The target was a HesB/YadR/YfhF family protein from Bacillaceae.

Target sequence, whose residues are written without a prefix: MTISIDQNAYKWFEKEFEIPKPFFIRLYPQYAGFGDKNKGYSLAFSLETPTIAAQQQEIDGITFYVESNDTWFFDETDVEIKYSDAVQEIIAAYKEHH

Starting antibody Fv, with heavy (H:) and light (L:) chains each numbered sequentially: VH: EVQLVQSGAEVKKPGESLKISCRGSGYSYSLNVVGWVRQMPGKGLEWMGIILRFNSFTRYSPSFQGQVTISADKSINTAYLQWSSLKASDTAMYYCARLEFLLSGSSKLIDYWGQGTLVTVSS VL: DIQMTQSPSSLSASVGDRVTITCRASQSIRKYLNWYQQKPGKTPKLLIYAVSNLESGVPSRFSGSGSGTDFTLTISSLQPEDFATYYCQQSKGILRLSFGQGTKVEIK

Computed backbone of the complex, before any changes:
Amino acid sequence: MTISIDQNAYKWFEKEFEIPKPFFIRLYPQYAGFGDKNKGYSLAFSLETPTIAAQQQEIDGITFYVESNDTWFFDETDVEIKYSDAVQEIIAAYKEHH
Amino acid sequence: EVQLVQSGAEVKKPGESLKISCRGSGYSYSLNVVGWVRQMPGKGLEWMGIILRFNSFTRYSPSFQGQVTISADKSINTAYLQWSSLKASDTAMYYCARLEFLLSGSSKLIDYWGQGTLVTVSS
Amino acid sequence: DIQMTQSPSSLSASVGDRVTITCRASQSIRKYLNWYQQKPGKTPKLLIYAVSNLESGVPSRFSGSGSGTDFTLTISSLQPEDFATYYCQQSKGILRLSFGQGTKVEIK
Repeated sequence: MTISIDQNAYKWFEKEFEIPKPFFIRLYPQYAGFGDKNKGYSLAFSLETPTIAAQQQEIDGITFYVESNDTWFFDETDVEIKYSDAVQEIIAAYKEHH
Repeated sequence: EVQLVQSGAEVKKPGESLKISCRGSGYSYSLNVVGWVRQMPGKGLEWMGIILRFNSFTRYSPSFQGQVTISADKSINTAYLQWSSLKASDTAMYYCARLEFLLSGSSKLIDYWGQGTLVTVSS
Repeated sequence: DIQMTQSPSSLSASVGDRVTITCRASQSIRKYLNWYQQKPGKTPKLLIYAVSNLESGVPSRFSGSGSGTDFTLTISSLQPEDFATYYCQQSKGILRLSFGQGTKVEIK
């Protein structure tokens, strides 16, 4: 499993927070609420330093990572974090391994 | 389950100092972004400011800048709200709150509140 | 700073009534709008996030709508447990939140 952050998503995180670099974005699964996705978990993020990162990507002072305890959510998939101009929000795109 | 436990009610006189606390029980990475909310008697909720626990970066609402100090202790999952010199107008309920950020849907919300700390300042 | 203005500041209603509360932002916040309920002596409780998504355990009589600057919380058939104060909260400024002044819903 891999994590990729597209350039526009990176710029969104940088601009949205406006905090001193370096900083860390933890990506983690959260169980979706009633009437939401209906498919179980969705991605959330938090501003915290890694404990035991299984996957990470650093872009210009911002580190995006997944903790090893959370890898079960991403097994058999690759994840791209994108900024969608169409809906003007950050989205996660999942792709199965072949 | 995450719980935010605040320090107990305080009765103080004008000019006294005070430091109240908000401790996360069950330690979670989600407690790294903590906000404070004031509610004066009979009034609405007022956002005071936020702290990032990992680097102690703070951002205050303009009306609270210079009026209070928000701080945190990295080692014990605790955030603090502090006054150097209390005024009678500081009489209020103070809530700590955890911010949750959902990537999908781009939602930012307060998903957990502390039970509140009542601060009464009177001569 | 993004100011949030709620209307009305208070209202009286009977059980079974349809209640509508509005919230206006001083600038576009797109869909970054949440609603909270607070009963006397209790901590606030999240009802709705991102305009229209009900938090787990929230009854379906609550609904939210709107976008940009104008938002609405609707209670389709008011129940005794719904008498409370309701707050909108913008989350577009991810580290710069703000609340509306609140709308108190009272028994008529």

All structures and outcomes here were computed, not measured, with each effect judged by comparing predicted interfaces.

With H:Y29F/H:L103I/H:S104D, the first trial, the binder was expected to bind about as tightly as before. H:I103 kept the leucine's backbone hydrogen bond with L43 and added I81 and I91 to its hydrophobic neighbours. H:D104 hydrogen-bonded to the A92 backbone, whereas the serine had only grazed L43, and H:29 stayed off the target. The extra contacts brought no clear benefit, so the starting design remained the parent sequence.

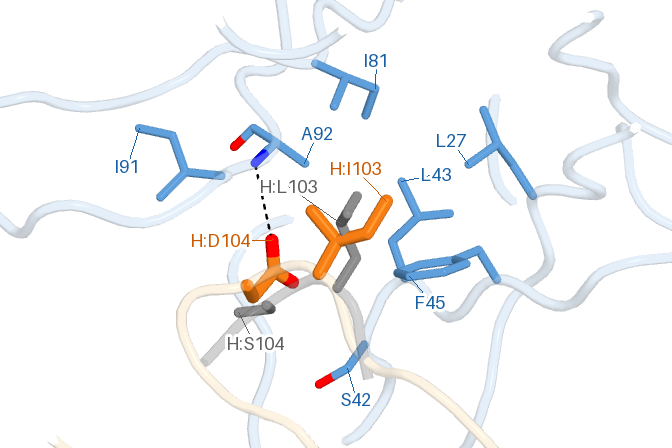
H:L103I/H:S104D near L43, F45, I81 and A92, with old side chains in gray, new ones in orange and target residues in blue. The close-ups each come from a single predicted structure, whose polar contacts are dashed; the text follows the consensus of the predictions, so the two can differ.

Following H:F57G, the binder was predicted to bind the target less tightly. This CDR-H2 phenylalanine had rested against I19 and P20, and glycine, having no side chain, made no lasting contact. Uncovering that hydrophobic patch was the likely cost, and the mutation was dropped.

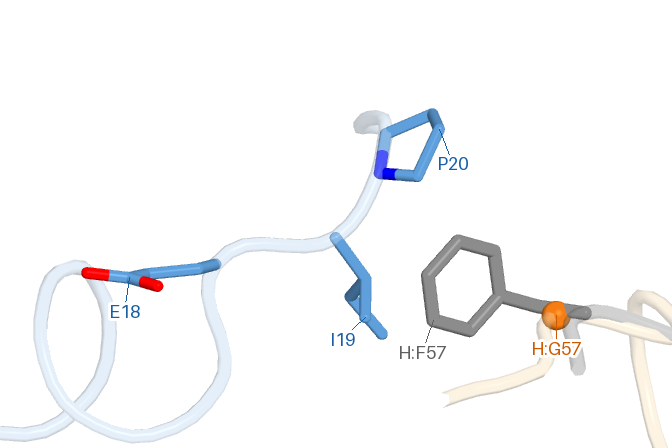
H:F57G beside target residues E18, I19 and P20.

L:I94S improved predicted binding over the parent sequence. The isoleucine in CDR-L3 had lain against E16, F17 and F45, while the serine hydrogen-bonded to E18 instead. Elsewhere, H:F101 gained contact with L47. A small, neutral hydroxyl side chain may have suited this glutamate-lined edge better than a branched hydrocarbon, and the mutation was carried forward.

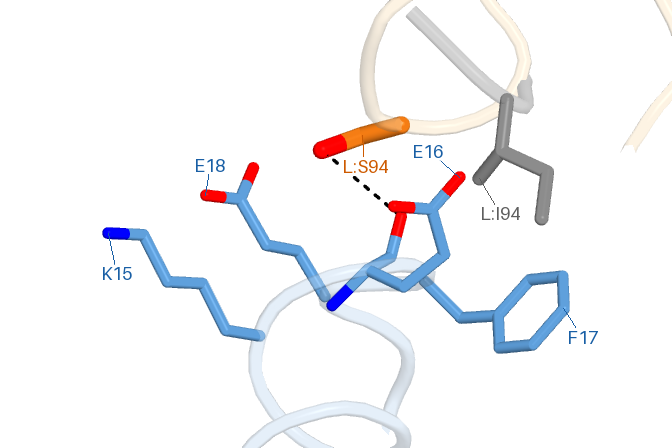
L:I94S near E16, F17 and E18, with the old binder laid onto the new pose.

With L:S94D, the binder was expected to bind less tightly. Where serine had hydrogen-bonded to E18, aspartate placed a negative charge close to that glutamate. The probable repulsion suggested that being small and polar was not enough here if the charge matched the target's. L:S94 stayed.

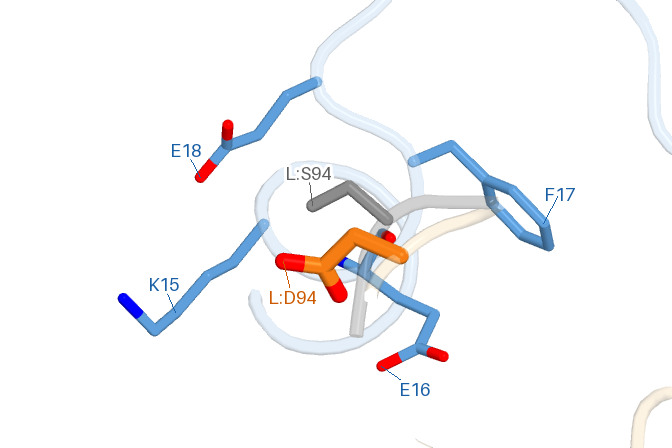
L:S94D alongside K15, E16, F17 and E18 of the target.

Following H:N55W, the binder was predicted to bind far less tightly. The CDR-H2 asparagine had only brushed P20, whereas tryptophan reached F23, F24, L47 and T49. However, H:F54 lost its contact with F23, and L:S94 its hydrogen bond to E18. The large ring seemed to compete for a surface that its neighbour already covered, and it was not kept.

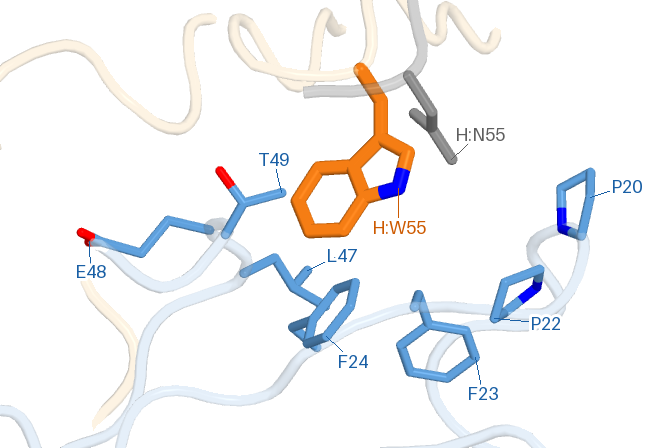
H:N55W with target residues P20, F23, F24, L47 and T49.

H:S30N/H:S107D weakened modelled binding relative to the parent sequence. In CDR-H1, H:30 skimmed E48 both before and after, and in CDR-H3, H:107 had no stable target contact in either form. The contacts did not explain the decline, and both serines were retained.

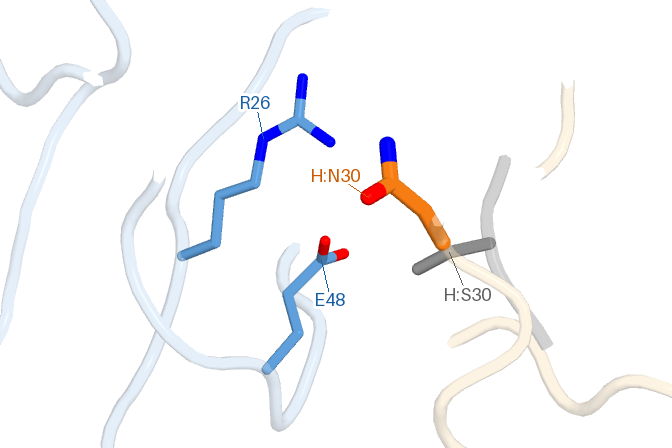
H:S30N near R26 and E48 of the target.

With H:S30T, the binder was expected to bind about as tightly as the parent sequence, which stayed unchanged. Threonine gave up the serine's faint touch on E48, suggesting that this peripheral contact had contributed little.

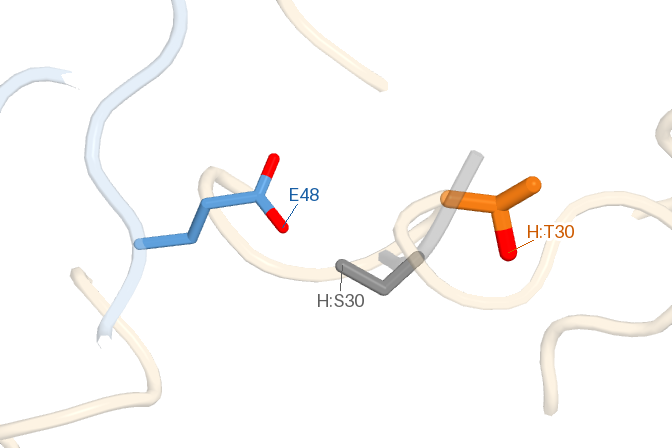
H:S30T shown with target residue E48.

Following H:R59K/H:L103W/H:S104T, the binder was predicted to hold the target less tightly. Lysine kept the positive charge at H:59 in CDR-H2 but lost the arginine's hydrogen bonds to the F17 and E18 backbones. In CDR-H3, H:W103 touched more residues and bonded to the I90 backbone, and H:T104 settled against E89. Yet both backbone pairings, H:103 with L43 and H:F101 with F45, disappeared, as did the bonds from H:N32 to E48 and L:S94 to E18. Added bulk apparently could not repay those losses, and the set was discarded.

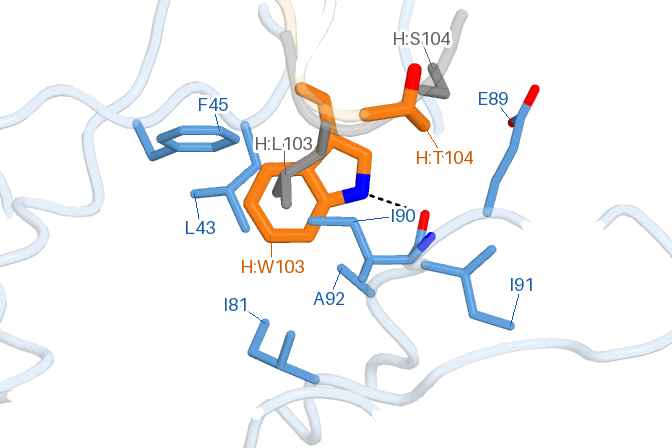
H:L103W/H:S104T among L43, F45, E89 and I90.

L:Y32R strengthened predicted binding compared with the parent sequence. The CDR-L1 tyrosine had scarcely reached Q88, but arginine formed salt bridges with both E16 and E89. H:S106 also gained a hydrogen bond to E89, while L:S94 traded its bond to E18 for contact with F17. A long, positive side chain probably complemented the two glutamates, and the mutation joined the parent sequence.

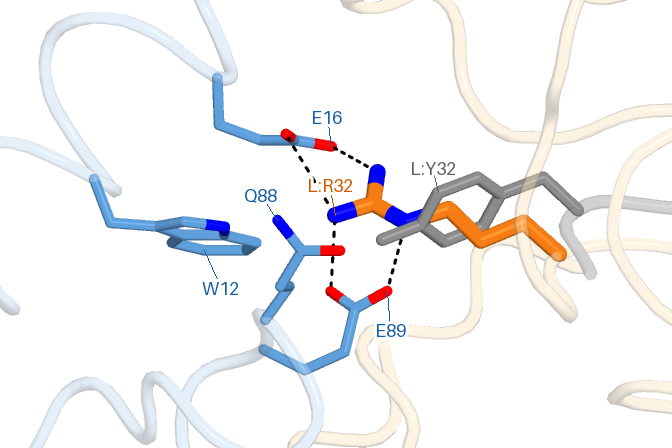
L:Y32R with target residues W12, E16, Q88 and E89.

With H:R59H/L:R30S, the binder was expected to bind less tightly. Histidine lost the hydrogen bonds to the F17 and E18 backbones, and serine in CDR-L1 lost both the contact with Q88 and a salt bridge to E89. The bonds from L:R32 and H:S106 to E89 went too. Either missing arginine could have accounted for the decline, and both stayed in the parent sequence.

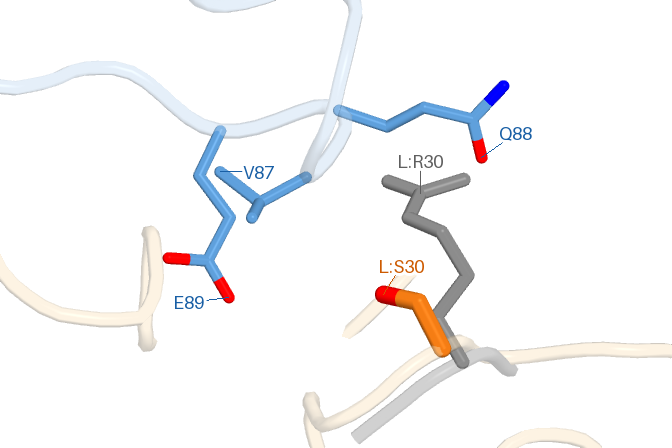
L:R30S next to V87, Q88 and E89 of the target.

Following H:F54L/H:E100Y/L:L95K, the binder was predicted to bind much more weakly. H:F54 had covered F23, F24, L47 and T49, whereas leucine merely grazed E48 and T49. H:Y100 lay against Y28 and hydrogen-bonded to Q30, and L:K95 exchanged the leucine's contact with F17 for a salt bridge to E18. The new polar bonds seemingly did not make up for the lost hydrophobic cover, although no single mutation could be blamed. None was kept.

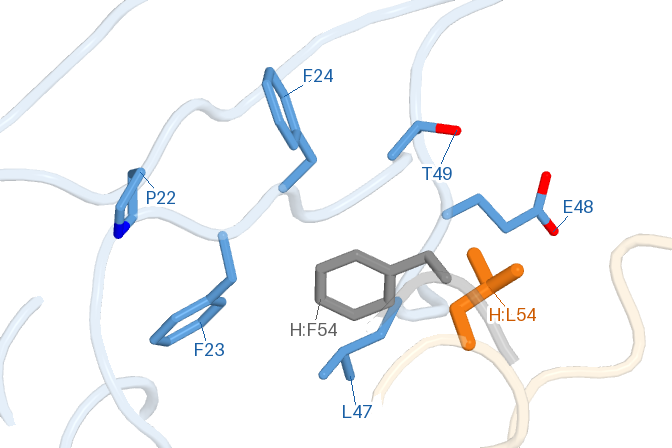
H:F54L near F23, F24, L47, E48 and T49.

H:F54L/H:F101P/H:S106D sharply worsened modelled binding versus the parent sequence. This time H:L54 retained F23, F24 and T49 but not L47, and H:D106 lost the serine's contacts with W12 and E89. Proline has no backbone NH to donate, and the pairing of H:101 with F45 vanished. The binder shifted on the target, and H:L103 came away from L43. Disruption of the CDR-H3 backbone pairing was a plausible contributor, and all three mutations were dropped.

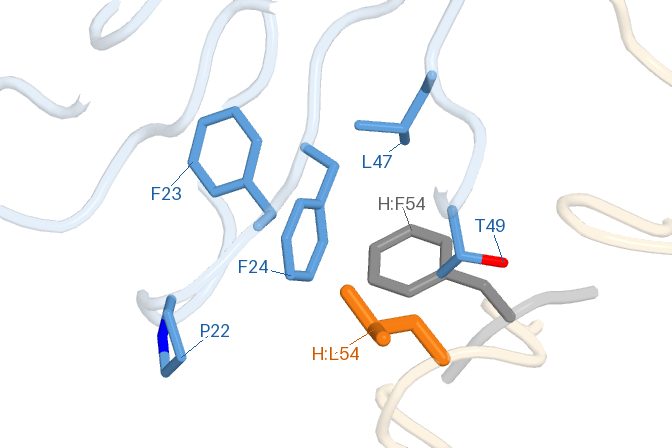
H:F54L with target residues P22, F23, F24, L47 and T49.

With H:N32S/H:F57N/H:R59Y, the binder was expected to bind less tightly. The shorter H:S32 in CDR-H1 still touched E48 but no longer hydrogen-bonded to it. H:N57 surrendered most of the phenylalanine's contact with I19 and P20, and H:Y59 leaned on I19 in place of bonding to the F17 and E18 backbones. Each mutation removed an interaction, so the cost may have been shared, and the parent sequence stood.

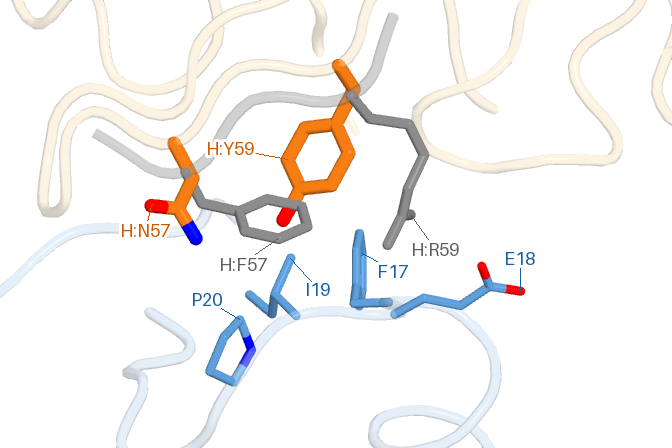
H:F57N/H:R59Y along F17, E18, I19 and P20.

Following H:F57M/H:F101I, the binder was predicted to bind the target far less tightly. Methionine still met I19 and P20. Isoleucine kept F17, F45 and the backbone bond but no longer reached L47, and elsewhere L:R30 swapped its salt bridge with E89 for a hydrogen bond to Q88. These changes looked modest for so large a drop, hinting that one or both aromatic rings offered a fit that aliphatic side chains lacked. Both phenylalanines were retained.

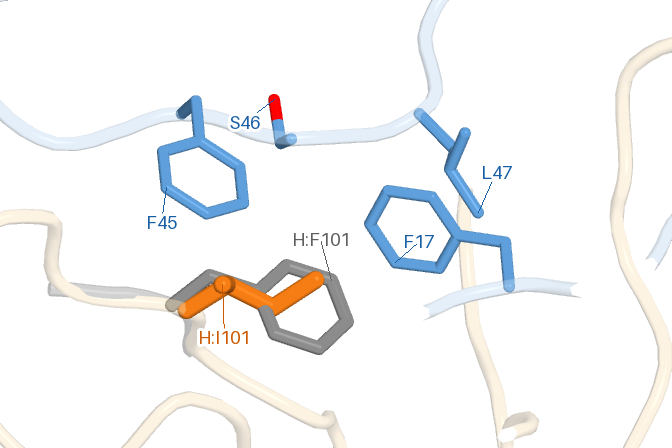
H:F101I beside F17, F45, S46 and L47 of the target.

H:R59G reduced predicted binding relative to the parent sequence. Glycine lost the hydrogen bonds to the F17 and E18 backbones, and the contacts of L:S94 with F17 and H:S106 with E89 loosened. Unlike the lysine, histidine and tyrosine trials, this one isolated the position. Arginine stayed, its value probably lying in the reach and multiple hydrogen-bond donors of its guanidinium group.

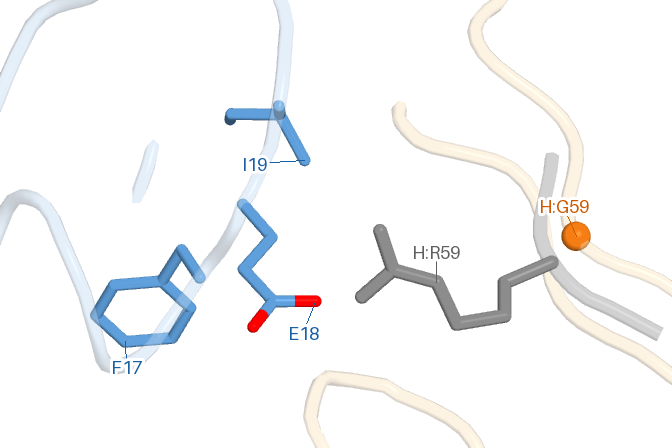
H:R59G near target residues F17, E18 and I19.

With H:L103I/H:S104E/H:S106P, the binder was expected to bind more tightly. H:I103 preserved the leucine's contacts. Whereas H:S104 had only brushed L43, glutamate hydrogen-bonded with S42, L43 and Y94 and also touched G35 and A92, despite lying near the negative D36. H:P106 gave up W12 and E89, and H:K108 lost a salt bridge to E16. The glutamate's reach may have supplied the gain, but proline could also have helped by shaping CDR-H3. All three were carried forward.

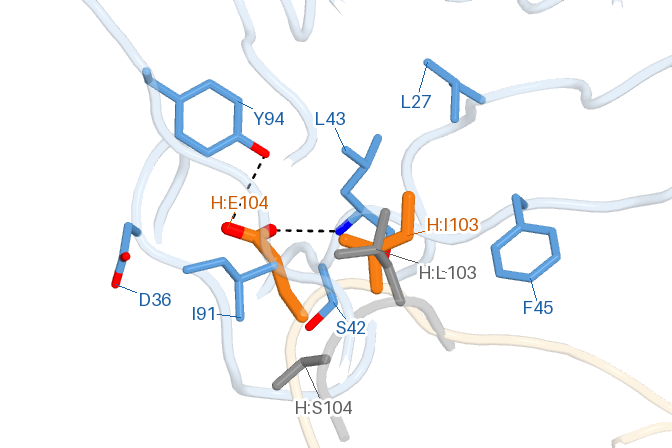
H:L103I/H:S104E among D36, S42, L43, F45 and Y94.

Following H:F101L, the binder was predicted to bind much less tightly. Leucine kept the contacts with F17 and F45 as well as the backbone bond, so lost partners did not explain the result. Together with the trials containing proline and isoleucine here, this single mutation suggested that a flat aromatic ring fitted best against the two target phenylalanines. H:F101 was retained.

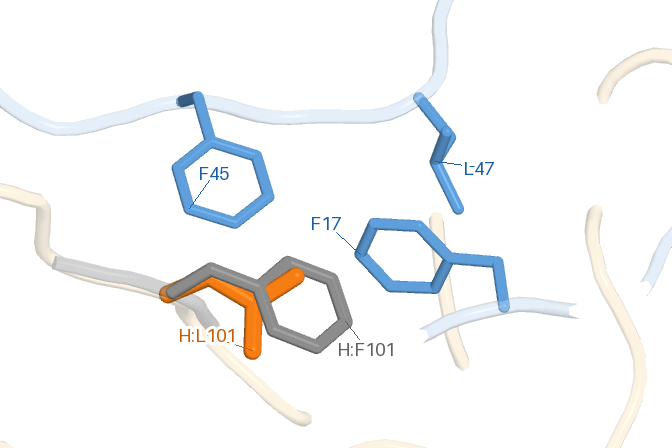
H:F101L with F17, F45 and L47 of the target.

H:E100V/H:D111I improved computed binding over the parent sequence. Valine replaced the glutamate's hydrogen bond to Q30 with a packing contact, while H:111 had no lasting target contact before or after. H:F101 regained L47, H:L102 met Q30 and H:K108 met E89, although H:V33 and H:L52 left L47 and H:E104 lost its bond to S42. Removing two negative charges from CDR-H3 may have suited this acidic target, but the two effects were not separated. Both mutations were kept.

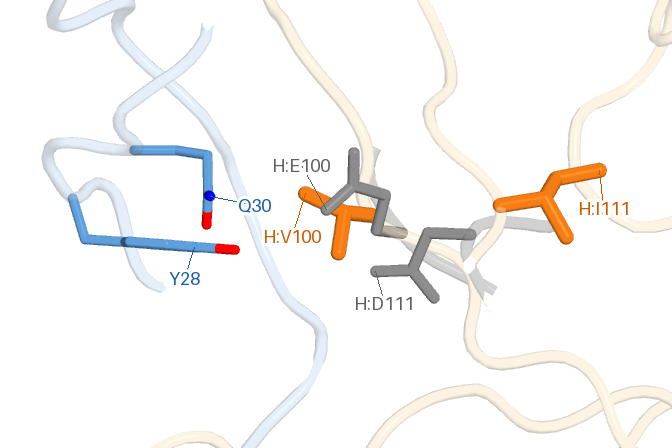
H:E100V/H:D111I shown with target residues Y28 and Q30.

The best design overall carried H:E100V/H:L103I/H:S104E/H:S106P/H:D111I and L:Y32R/L:I94S. It was predicted to bind far more tightly than the starting design, with a confidently modelled interface.

Final sequence: VH: EVQLVQSGAEVKKPGESLKISCRGSGYSYSLNVVGWVRQMPGKGLEWMGIILRFNSFTRYSPSFQGQVTISADKSINTAYLQWSSLKASDTAMYYCARLVFLIEGPSKLIIYWGQGTLVTVSS VL: DIQMTQSPSSLSASVGDRVTITCRASQSIRKRLNWYQQKPGKTPKLLIYAVSNLESGVPSRFSGSGSGTDFTLTISSLQPEDFATYYCQQSKGSLRLSFGQGTKVEIK

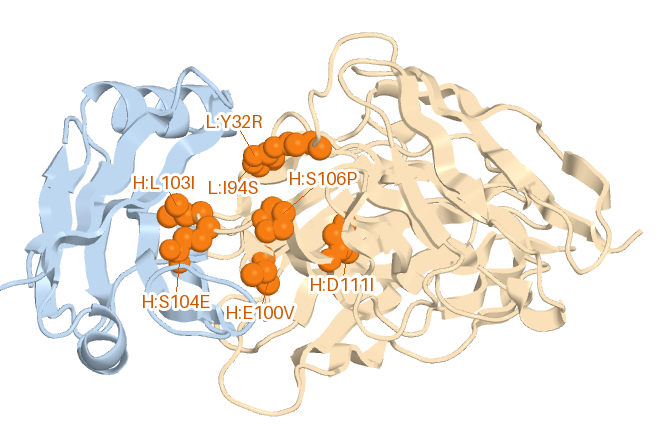
The whole final complex, with the target in pale blue, the binder in pale orange and side chains that differ from the start as orange spheres.

Against this target, the predictions favored a CDR-H3 that paired its backbone with L43 and F45. That arrangement went with an aromatic H:F101 against F17, F45 and L47, and a branched aliphatic residue, leucine or isoleucine, at H:103. A glutamate at H:104 reaching Y94, a proline at H:106 and uncharged residues at H:100 and H:111 were favored too, though only as parts of combinations.

Around this core, the preferred designs kept phenylalanines at H:54 and H:57 over F23, F24, L47, I19 and P20, arginine at H:59 for the F17 and E18 backbones, and asparagine at H:32 for E48. In the light chain, they placed arginines at L:30, L:32 and L:96 toward Q88 and the target's glutamates, with a small neutral serine at L:94 and a leucine at L:95 beside F17.

The predictions argued against replacing the interface phenylalanines or H:R59, putting an acid at L:94, or crowding H:F54 with a bulky neighbour. They also disfavored combinations that broke the CDR-H3 backbone pairing, even when a new side chain touched more of the target.